Replacements at a nanobody interface with a bacterial PIN domain nuclease

The target is a PIN domain nuclease from Bacteria, and the sequence used here may be one domain of a longer protein: MGEVRYLLDTHTFLWWAFDSPELSKRARSLIADRGNQIFVSSASGWEICTKFRLGRLPDARLLVQDLAGWIQKAGLSELKIGLEHAQRAGLFEQPHRDPFDRMIAAQSLVEGMPVIGKDEALAAFGVRLVW

The binder is a nanobody of 124 residues, and the design from which the rounds set out reads: QVQLQESGGGLVQAGGSLRLSCAASGRTSSVNVMGWFRQAPGKEREFVAAVRRSDGTTYYADSVKGRFTISRDNAKNTVFLQMNSLKPEDTAVYYCAGSKLGFAPGYEGMYEYWGKGTQVTVSS

Folding the sequences together gives this model.
């Protein structure tokens, strides 16, 4: 064992995939480090495909055509949603209404994975953020 | 909506040099990786080199490392391939390619935009 595991929030995954200047140097280094295992949540897959369908991510066409294949080609791992994740996400008392952010926060806490992201709203759930 | 135009191909003796250029026009802000592929007669198209816009990171196929250098002029949306110590096996049509994605530069399927190609012929 000894590999450090990180969960990407959806914006971080997209910024990395599209080589955006919004991605911090630290986030880029963590994702590039072959000693780290980098996860993308199934919830991010749902969010990306939803935003693409609504016309909010027009550049993501190739990505949404085979999201699982692109995650694999990128050397990333999928973090599947389990019932424990869903229970934790549903039970948060915090008033944050974004179901995707709640799921990512729940998965981070249940799996003990820091999130690579800058969205301070996730910190309100007790998530350890790295940026 | 992105057009790529190659130039600089030609005939050269083995051991010589050529510099290829690829100018991008149109919606160039969406092009995050530009690179070169080549196709020799009877062979599949293969990756040669790529450069990422954000940090200038370069990628090379093993067969060209140390001989070819890719560079990018950010102001002009132009990418260059300096080809030194050319060998007859470098003979191919060279294609410029561009992608919105930034993470699998050796994978042909990542590239959405393609030039028409420029011929490079290396004589022995």
């Amino acid at each position: 064992m000894g590999e450090v595991r990180y969960l990407l929030d959806t914006h971080t995954f997209l910024w990395w995939a599209f080589d955006s200047p919004e991605l911090s140097k630290r986030a880029r280094s963590l994702i590039a480090d072959r000693g780290n295992q980098i996860f993308v949540s199934s919830a991010s897959g749902w969010e990306i495909c939803t935003k693409f369908r609504l016309g909010r991510l027009p550049d993501a066409r190739l990505l949404v055509q085979d999201l699982a294949g692109w995650i694999q080609k990128a050397g990333l791992s999928e973090l599947k949603i389990g019932l424990e994740h869903a229970q934790r996400a549903g039970l948060f008392e915090q008033p944050h209404r974004d179901p995707f952010d709640r799921m990512i926060a729940a998965q981070s806490l249940v799996e003990g994975m820091p999130v690579i992201g800058k969205d301070e709203a996730l910190a309100a759930f007790g998530v350890r953020l790295v940026w | 909506q992105v057009q790529l135009q190659e130039s600089g191909g030609g005939l050269v003796q083995a051991g010589g040099s050529l510099r290829l250029s690829c100018a991008a026009s149109g919606r160039t802000s969406s092009v995050n990786v530009m690179g070169w592929f080549r196709q020799a007669p009877g062979k599949e198209r293969e990756f040669v080199a790529a450069v990422r816009r954000s940090d200038g990171t370069t990628y090379y196929a093993d067969s060209v490392k140390g001989r070819f250098t890719i560079s990018r002029d950010n102001a002009k949306n132009t990418v260059f391939l300096q080809m030194n110590s050319l060998k007859p096996e470098d003979t191919a049509v060279y294609y410029c390619a561009g992608s919105k994605l930034g993470f699998a530069p050796g994978y042909e399927g990542m590239y959405e935009y393609w030039g028409k190609g420029t011929q490079v012929t290396v004589s022995s």

Both chains are numbered sequentially from their first residue, so binder numbers do not follow an antibody scheme. The site on the target combines a greasy helical surface (F13, W16, A17, F18, L62, L63, W70, A74) with charged residues around it: R28, R61 and K73 are basic, D19 and D59 acidic. D19 lies in a loop with S20, P21 and L23. In the starting design, CDR3 covers most of the greasy surface, CDR2 meets D19, and N32 in CDR1 reaches F18. All structures and all outcomes below are computed, not measured; each verdict on binding is a prediction drawn from a modelled interface. Each round applies its replacements to the incumbent, the best design so far.

The first round combines R52L, S54R and Y107R. In the starting design, the binder's R52 packs against the target's D19 and forms a salt bridge with it, though it also lies close to the like-charged R28. S54 hydrogen-bonds to D19, partly through its backbone, and Y107 in CDR3 rests on W70 and K73. Were the binder to take on all three replacements, the predicted result would be a large loss of binding. The model does not settle on a placement for the variant, so there are no new contacts to read. One likely contributor is Y107R, which brings a positive charge towards the positive K73. The starting design remains the incumbent.

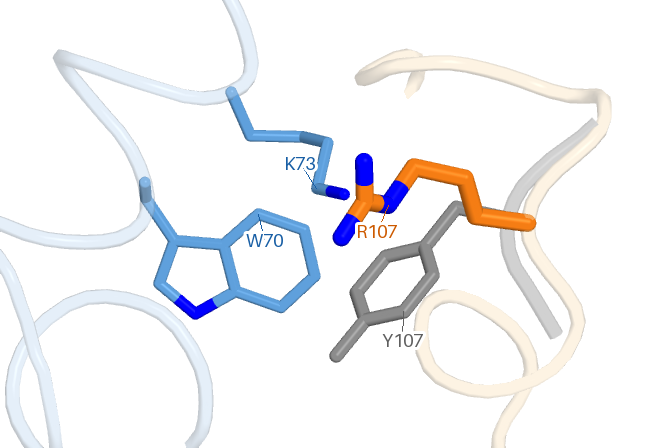
Close-up of Y107R laid onto the earlier design's pose, with the old side chain in gray, the new one in orange and the target's W70 and K73 in blue. Only one of the repeated predictions is pictured each time, with dashes for its possible hydrogen bonds; the text counts only contacts that most of the models share.

The next round pairs R53K in CDR2 with F103L in CDR3. R53 makes only marginal contact with D19, while F103 packs against W16, A17, W70 and A74. Under R53K and F103L, the affinity of this binder is predicted to move upward. K53 now hydrogen-bonds to D19 through its backbone, and L103 trades W16 for F13 while keeping A17, W70 and A74. Elsewhere, D55 gains a salt bridge with R28 and L101 reaches A17, but E112 loses its salt bridge with R61. Leucine is smaller than phenylalanine and equally greasy, which may suit this surface, although the pair cannot be separated. Both replacements carry forward.

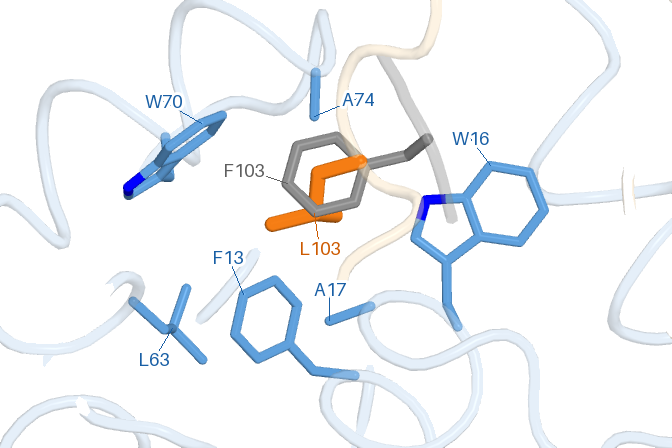
Close-up of F103L with the target's F13, W16, A17, L63, W70 and A74.

The third round returns to three familiar positions with R52Q, S54D and Y107G. In the incumbent, R52 pairs with D19, S54 hydrogen-bonds to both D19 and R28, and Y107 packs on W70 and K73. According to the structural model, this set sharply decreases predicted binding to the target. Again no reliable placement emerges. S54D probably hurts by setting a negative charge beside the negative D19, but the round does not isolate it. The incumbent is unchanged.

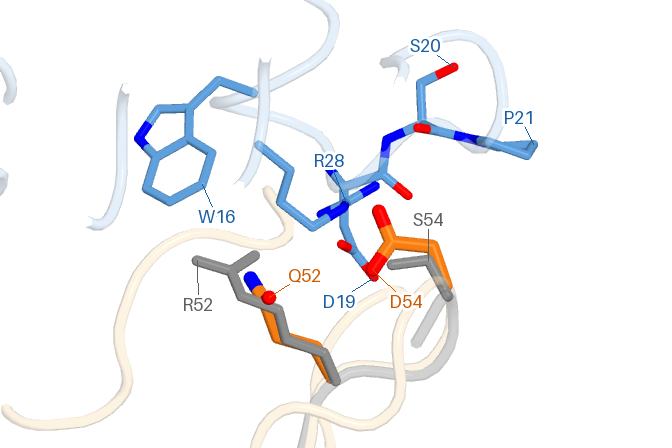
Close-up of R52Q and S54D laid onto the earlier design's pose, with the target's W16, D19, S20, P21 and R28.

Then come G109D and M110L, neighbours in CDR3. G109 only grazes L62 and W70; M110 packs on W70. Together, G109D and M110L are predicted to make binding weaker. D109 does pack on W70 and form a salt bridge with K73, and L110 stays on W70. However, K53 loses its backbone hydrogen bond to D19, and L101 loses A17 and W70. The new salt bridge apparently does not repay those losses, and the round cannot say which replacement causes them. Neither is kept.

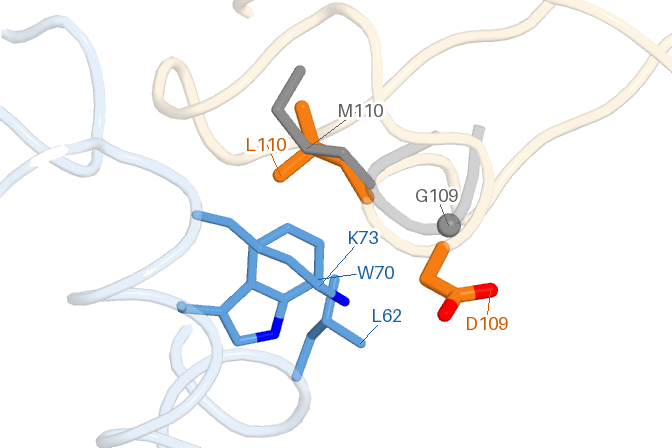
Close-up of G109D and M110L with the target's L62, W70 and K73.

The following round tests G109D again, now beside R52K. The incumbent's R52 still has its salt bridge with D19 and its uneasy closeness to R28, and G109 still makes little contact. Binding strength for the R52K and G109D variant is predicted to be higher than for the incumbent. K52 packs on D19 without the salt bridge, while D109 packs on W70 and pairs with K73. L101 and Y107 both lose W70. Opposite charges at D109 and K73 plausibly help, though R52K may contribute as well. Both replacements join the incumbent.

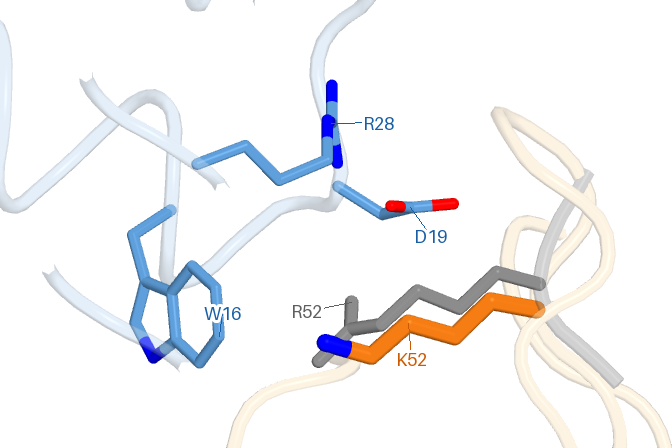
Close-up of R52K with the target's W16, D19 and R28.

The next round makes two adjacent CDR3 residues larger, with G102Y and L103F. G102 shares a backbone-to-backbone hydrogen bond with A17, and L103 packs on F13, A17, W70 and A74. Here is what the pair is predicted to do to this binder: it lowers affinity by a large margin. Y102 packs on W16, A17 and D19 and its side chain hydrogen-bonds to the backbone of W16, but the bond to A17 is gone. F103 swaps F13 for W16. In CDR2, K53 and S54 lose their backbone hydrogen bonds to D19, and S54 loses R28. Tyrosine's bulk may be what disturbs the fit. The incumbent keeps G102 and L103.

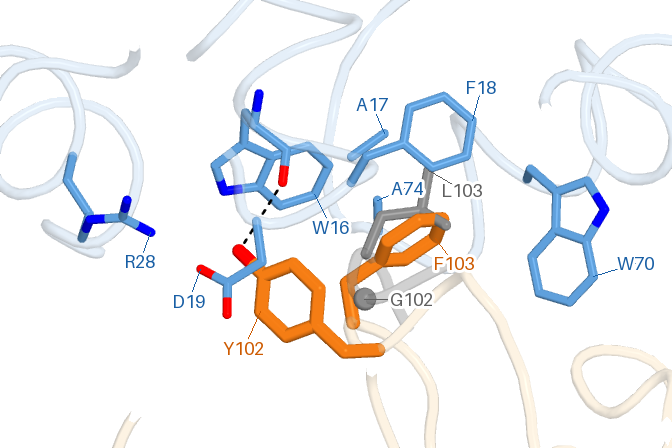
Close-up of L103F and G102Y with the target's W16, A17, F18, D19, R28, W70 and A74.

K100V and M110Y come next. K100 packs on F18 and D59 and forms a salt bridge with D59, while M110 packs on W70. Were the binder to take on both, the predicted result would be a severe loss of binding. The model offers no dependable placement. Valine has no charge with which to answer D59, a likely part of the cost, but the effect of M110Y is not separated from it. Neither replacement carries forward.

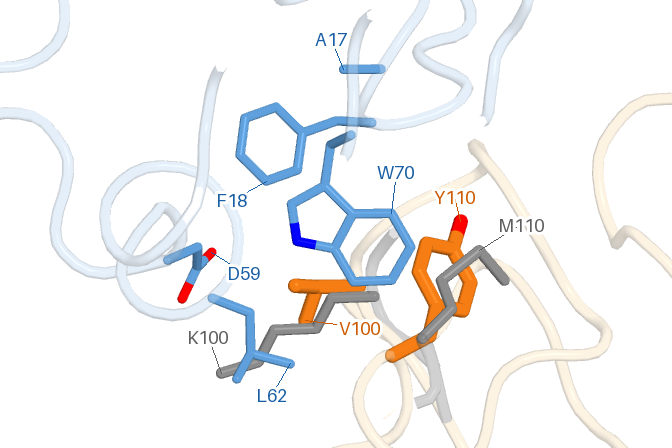
Close-up of K100V and M110Y with the target's A17, F18, D59, L62 and W70.

Another round changes L103V and A104I. L103 holds F13, A17, W70 and A74; its neighbour A104 packs on W70 and K73. Under L103V and A104I, the affinity of this binder is predicted to move far downward. V103 touches W16, A17 and W70 but gives up F13 and A74, while I104 adds A74 to its old contacts. Y107 gains W70 and a hydrogen bond to K73, yet K53 loses its backbone bond to D19. Valine is shorter than leucine and may fill the surface less well, though A104I could share the blame. The incumbent stands.

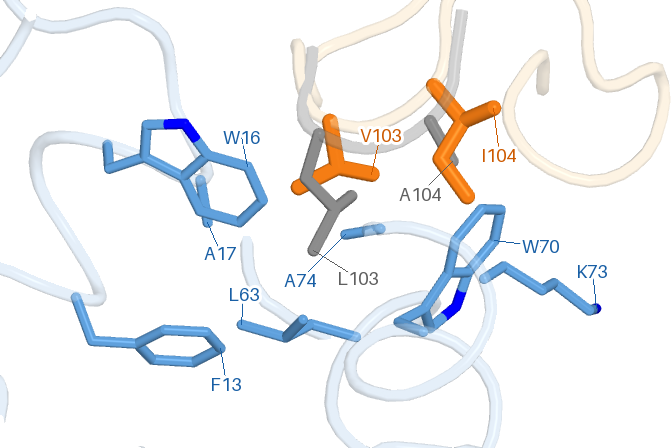
Close-up of L103V and A104I with the target's F13, W16, A17, L63, W70, K73 and A74.

L103V reappears in the next round, this time with K53Y. K53 supplies a backbone hydrogen bond to D19, and L103 has the same greasy contacts as before. According to the structural model, K53Y and L103V greatly decrease predicted binding to the target. No trustworthy placement is available, so the contacts cannot explain the fall. Valine's smaller side chain is again a possible factor, but K53Y also changes a residue at the D19 contact. Both are dropped.

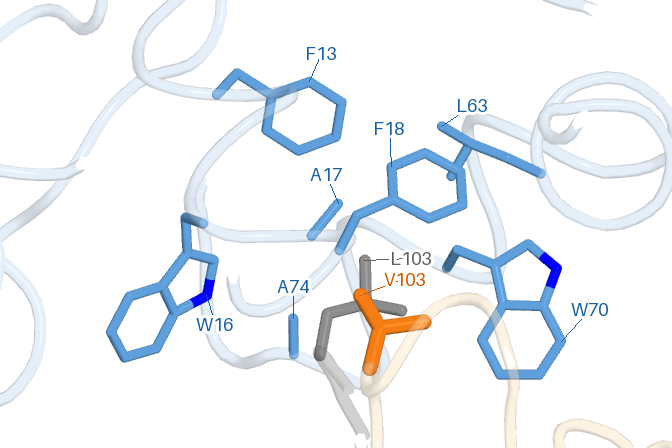
Close-up of L103V laid onto the earlier design's pose, with the target's F13, W16, A17, F18, L63, W70 and A74.

The next round makes a single replacement, G102V. The incumbent's G102 contributes only its backbone-to-backbone hydrogen bond with A17. G102V is predicted to make binding stronger. V102 keeps that bond and also packs on D19. Around it, K52 regains a salt bridge with D19, at the price of lying near R28, and L101 reaches L63, while L103 loses W70. The likely reason is that valine adds a modest side chain without costing the bond to A17. Because nothing else changes, the gain belongs to this replacement, which carries forward.

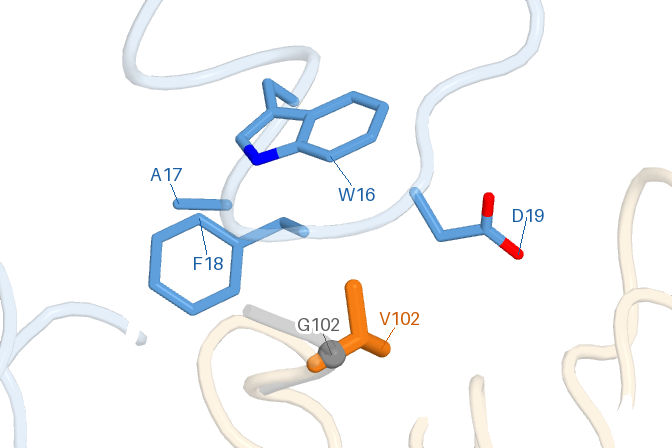
Close-up of G102V with the target's W16, A17, F18 and D19.

N32R, L101P and L103I follow together. The side chain of N32 hydrogen-bonds to the backbone of F18; L101 packs on A17, F18, L62, L63 and W70; L103 packs on F13, A17 and A74. Binding strength for this variant is predicted to be far lower than for the incumbent. R32 keeps its hydrogen bond and packs on F18, and I103 finds F13, W16, L63, W70 and A74. P101, by contrast, retains only F18, and K100 no longer packs there. The shrinking greasy contact at 101 is the clearest likely cost, though not an isolated one. All three are set aside.

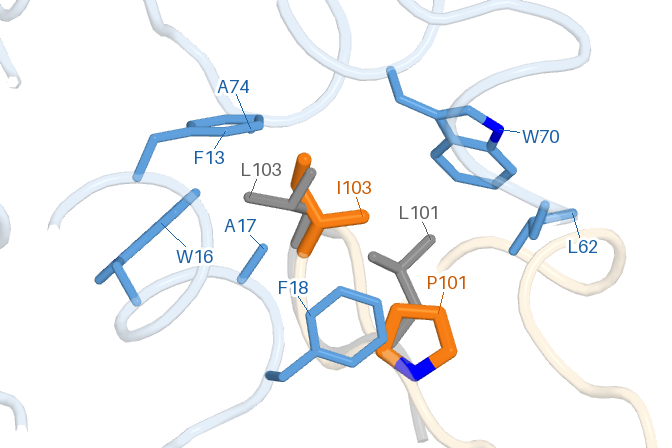
Close-up of L103I and L101P with the target's F13, W16, A17, F18, L62, W70 and A74.

The next round joins V31I in CDR1 to D109E in CDR3. V31 has no lasting contact with the target, whereas D109 packs on W70 and forms a salt bridge with K73. Here is what the two are predicted to do to this binder: they leave affinity about unchanged. I31 also finds no lasting contact. E109 stays on W70 but loses the salt bridge, and L101 loses L63. The contacts do not explain why these losses carry no clear penalty. The incumbent keeps V31 and D109.

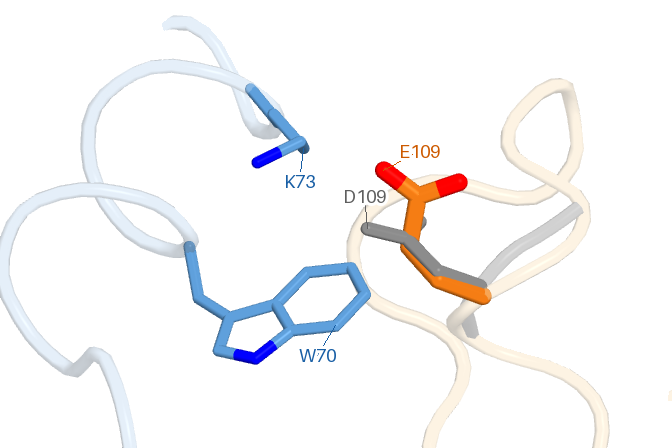
Close-up of D109E with the target's W70 and K73.

K53V, K100R and V102M make up the following round. K53 now only skims D19; K100 packs on F18 and D59 and pairs with D59; V102 has its backbone bond to A17 and its packing on D19. Were the binder to take on these three, the predicted result would be a heavy loss of binding. V53 has no lasting contact, and M102 preserves what V102 had. R100 keeps D59 but loses F18 and comes close to R61, where two positive charges probably repel. D55 also loses its salt bridge with R28. The individual shares remain unknown, and the incumbent is retained.

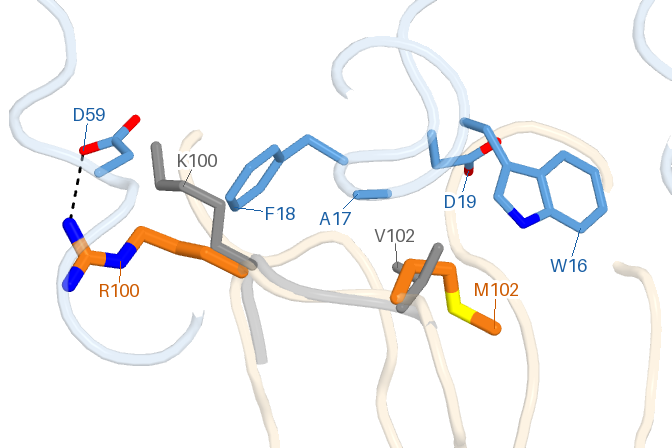
Close-up of K100R and V102M with the target's W16, A17, F18, D19 and D59.

Next are L103G and D109Q. L103 packs on F13, A17 and A74, and D109 on W70 with its salt bridge to K73. Under L103G and D109Q, the affinity of this binder is predicted to move downward. G103 barely meets the surface, and Q109 has only a faint contact with L62. Y107 gains a hydrogen bond to D66, but K52 loses D19 and S54 loses its backbone bond there. Glycine has no side chain to cover the greasy patch, a probable cause alongside the lost charge at 109. Neither replacement is adopted.

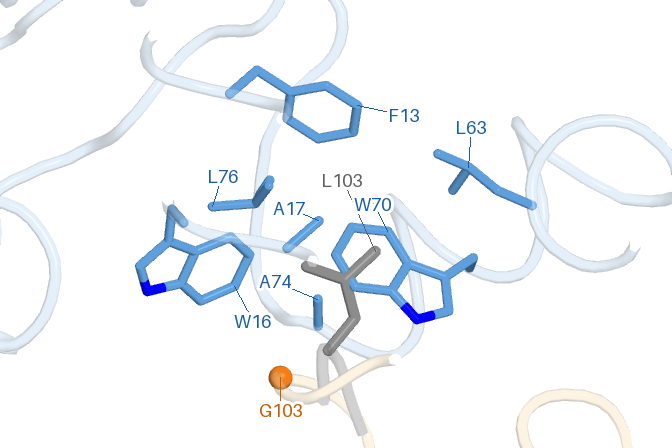
Close-up of L103G with the target's F13, W16, A17, L63, W70, A74 and L76.

A further round brings S54N, D55W and Y107D. S54 hydrogen-bonds to D19 and R28, including a backbone bond to D19. D55 forms a salt bridge with R28 but sits near the like-charged D19, and Y107 packs on K73. According to the structural model, this set increases predicted binding to the target. N54 keeps the backbone bond to D19, and its side chain bonds to the backbone of D19. W55 packs on D19, P21 and R28 and hydrogen-bonds to the backbone of S20. D107 adds a salt bridge to its packing on K73, although K52 loses its own with D19. Removing the negative charge of D55 from beside D19 may help, but credit belongs to the set. All three carry forward.

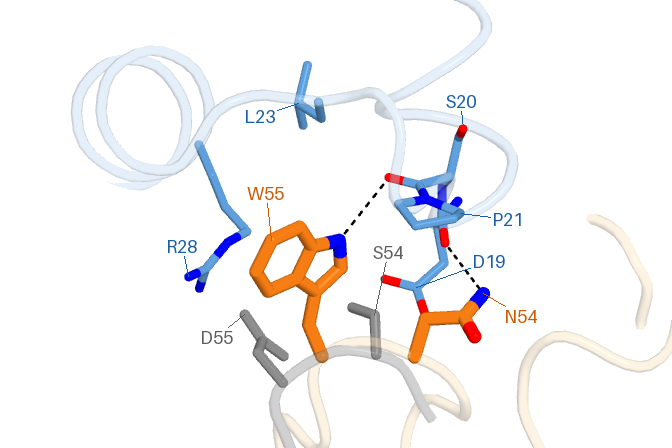
Close-up of D55W and S54N with the target's D19, S20, P21, L23 and R28.

The next round tries N32T, N54Y and D107V. N32 packs on F18 and bonds to its backbone, N54 makes its paired hydrogen bonds with D19, and D107 holds K73 by packing and charge. N32T, N54Y and D107V together are predicted to make binding weaker. T32 only brushes F18 and D19. Y54 keeps its backbone bond to D19 and packs on D19 and P21, while V107 packs on W70 and K73. An uncharged valine cannot keep the salt bridge to K73, a likely part of the loss. None of the three is kept.

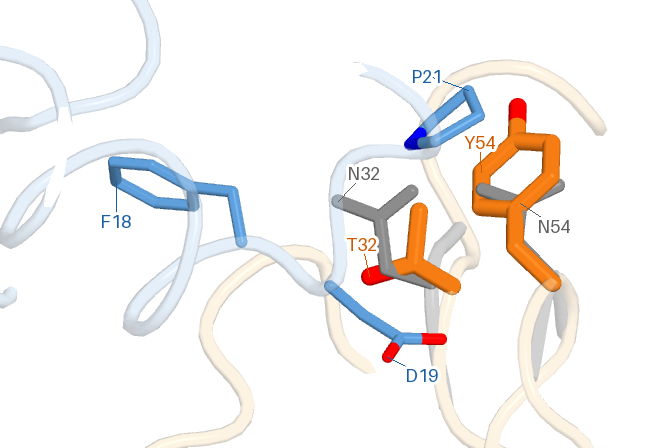
Close-up of N54Y and N32T with the target's F18, D19 and P21.

The best design is therefore the incumbent that entered that round, predicted to bind far better than the starting design. It carries R52K, R53K, S54N, D55W, G102V, F103L, Y107D and G109D: QVQLQESGGGLVQAGGSLRLSCAASGRTSSVNVMGWFRQAPGKEREFVAAVKKNWGTTYYADSVKGRFTISRDNAKNTVFLQMNSLKPEDTAVYYCAGSKLVLAPGDEDMYEYWGKGTQVTVSS

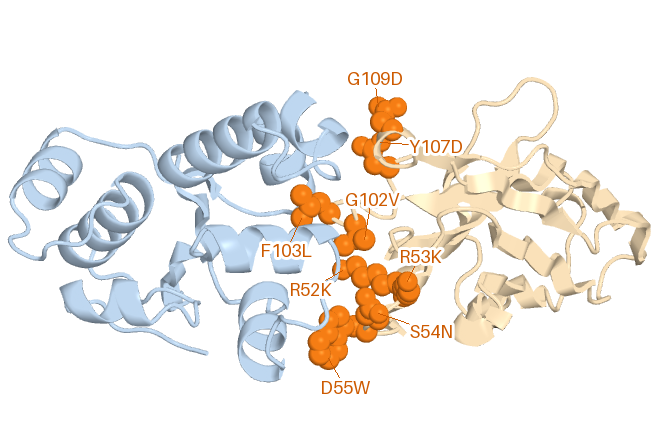
The whole final complex, with the target in pale blue, the binder in pale orange and the side chains that differ from the start as orange spheres.

What the predictions favor is a binder with a greasy CDR3 centre and well-placed polar and charged residues around it. Leucine suits 101 and 103: proline at 101, and phenylalanine, valine, isoleucine or glycine at 103, all appear in losing sets, though never alone. Position 102 favors valine over glycine, the one isolated gain; tyrosine and methionine there fall only in company. M110 is best left on W70, since its leucine and tyrosine variants also belong to losing sets.

Charge should answer charge. Lysine at 100 faces D59, and aspartate at 107 faces K73, where arginine, glycine and valine all accompany losses. An acid at 109 is reasonable, but its salt bridge with K73 seems dispensable, as glutamate leaves the prediction level. Around D19, the favored residues are lysine at 52 and 53, asparagine at 54 and tryptophan at 55, the last also covering P21 and R28. Asparagine at 32 suits the backbone of F18. The patterns to avoid are extra negative charge beside D19, positive charge near K73 or R61, and CDR3 side chains too bulky or too small for the greasy surface. Apart from valine at 102, these preferences rest on combined replacements and remain provisional.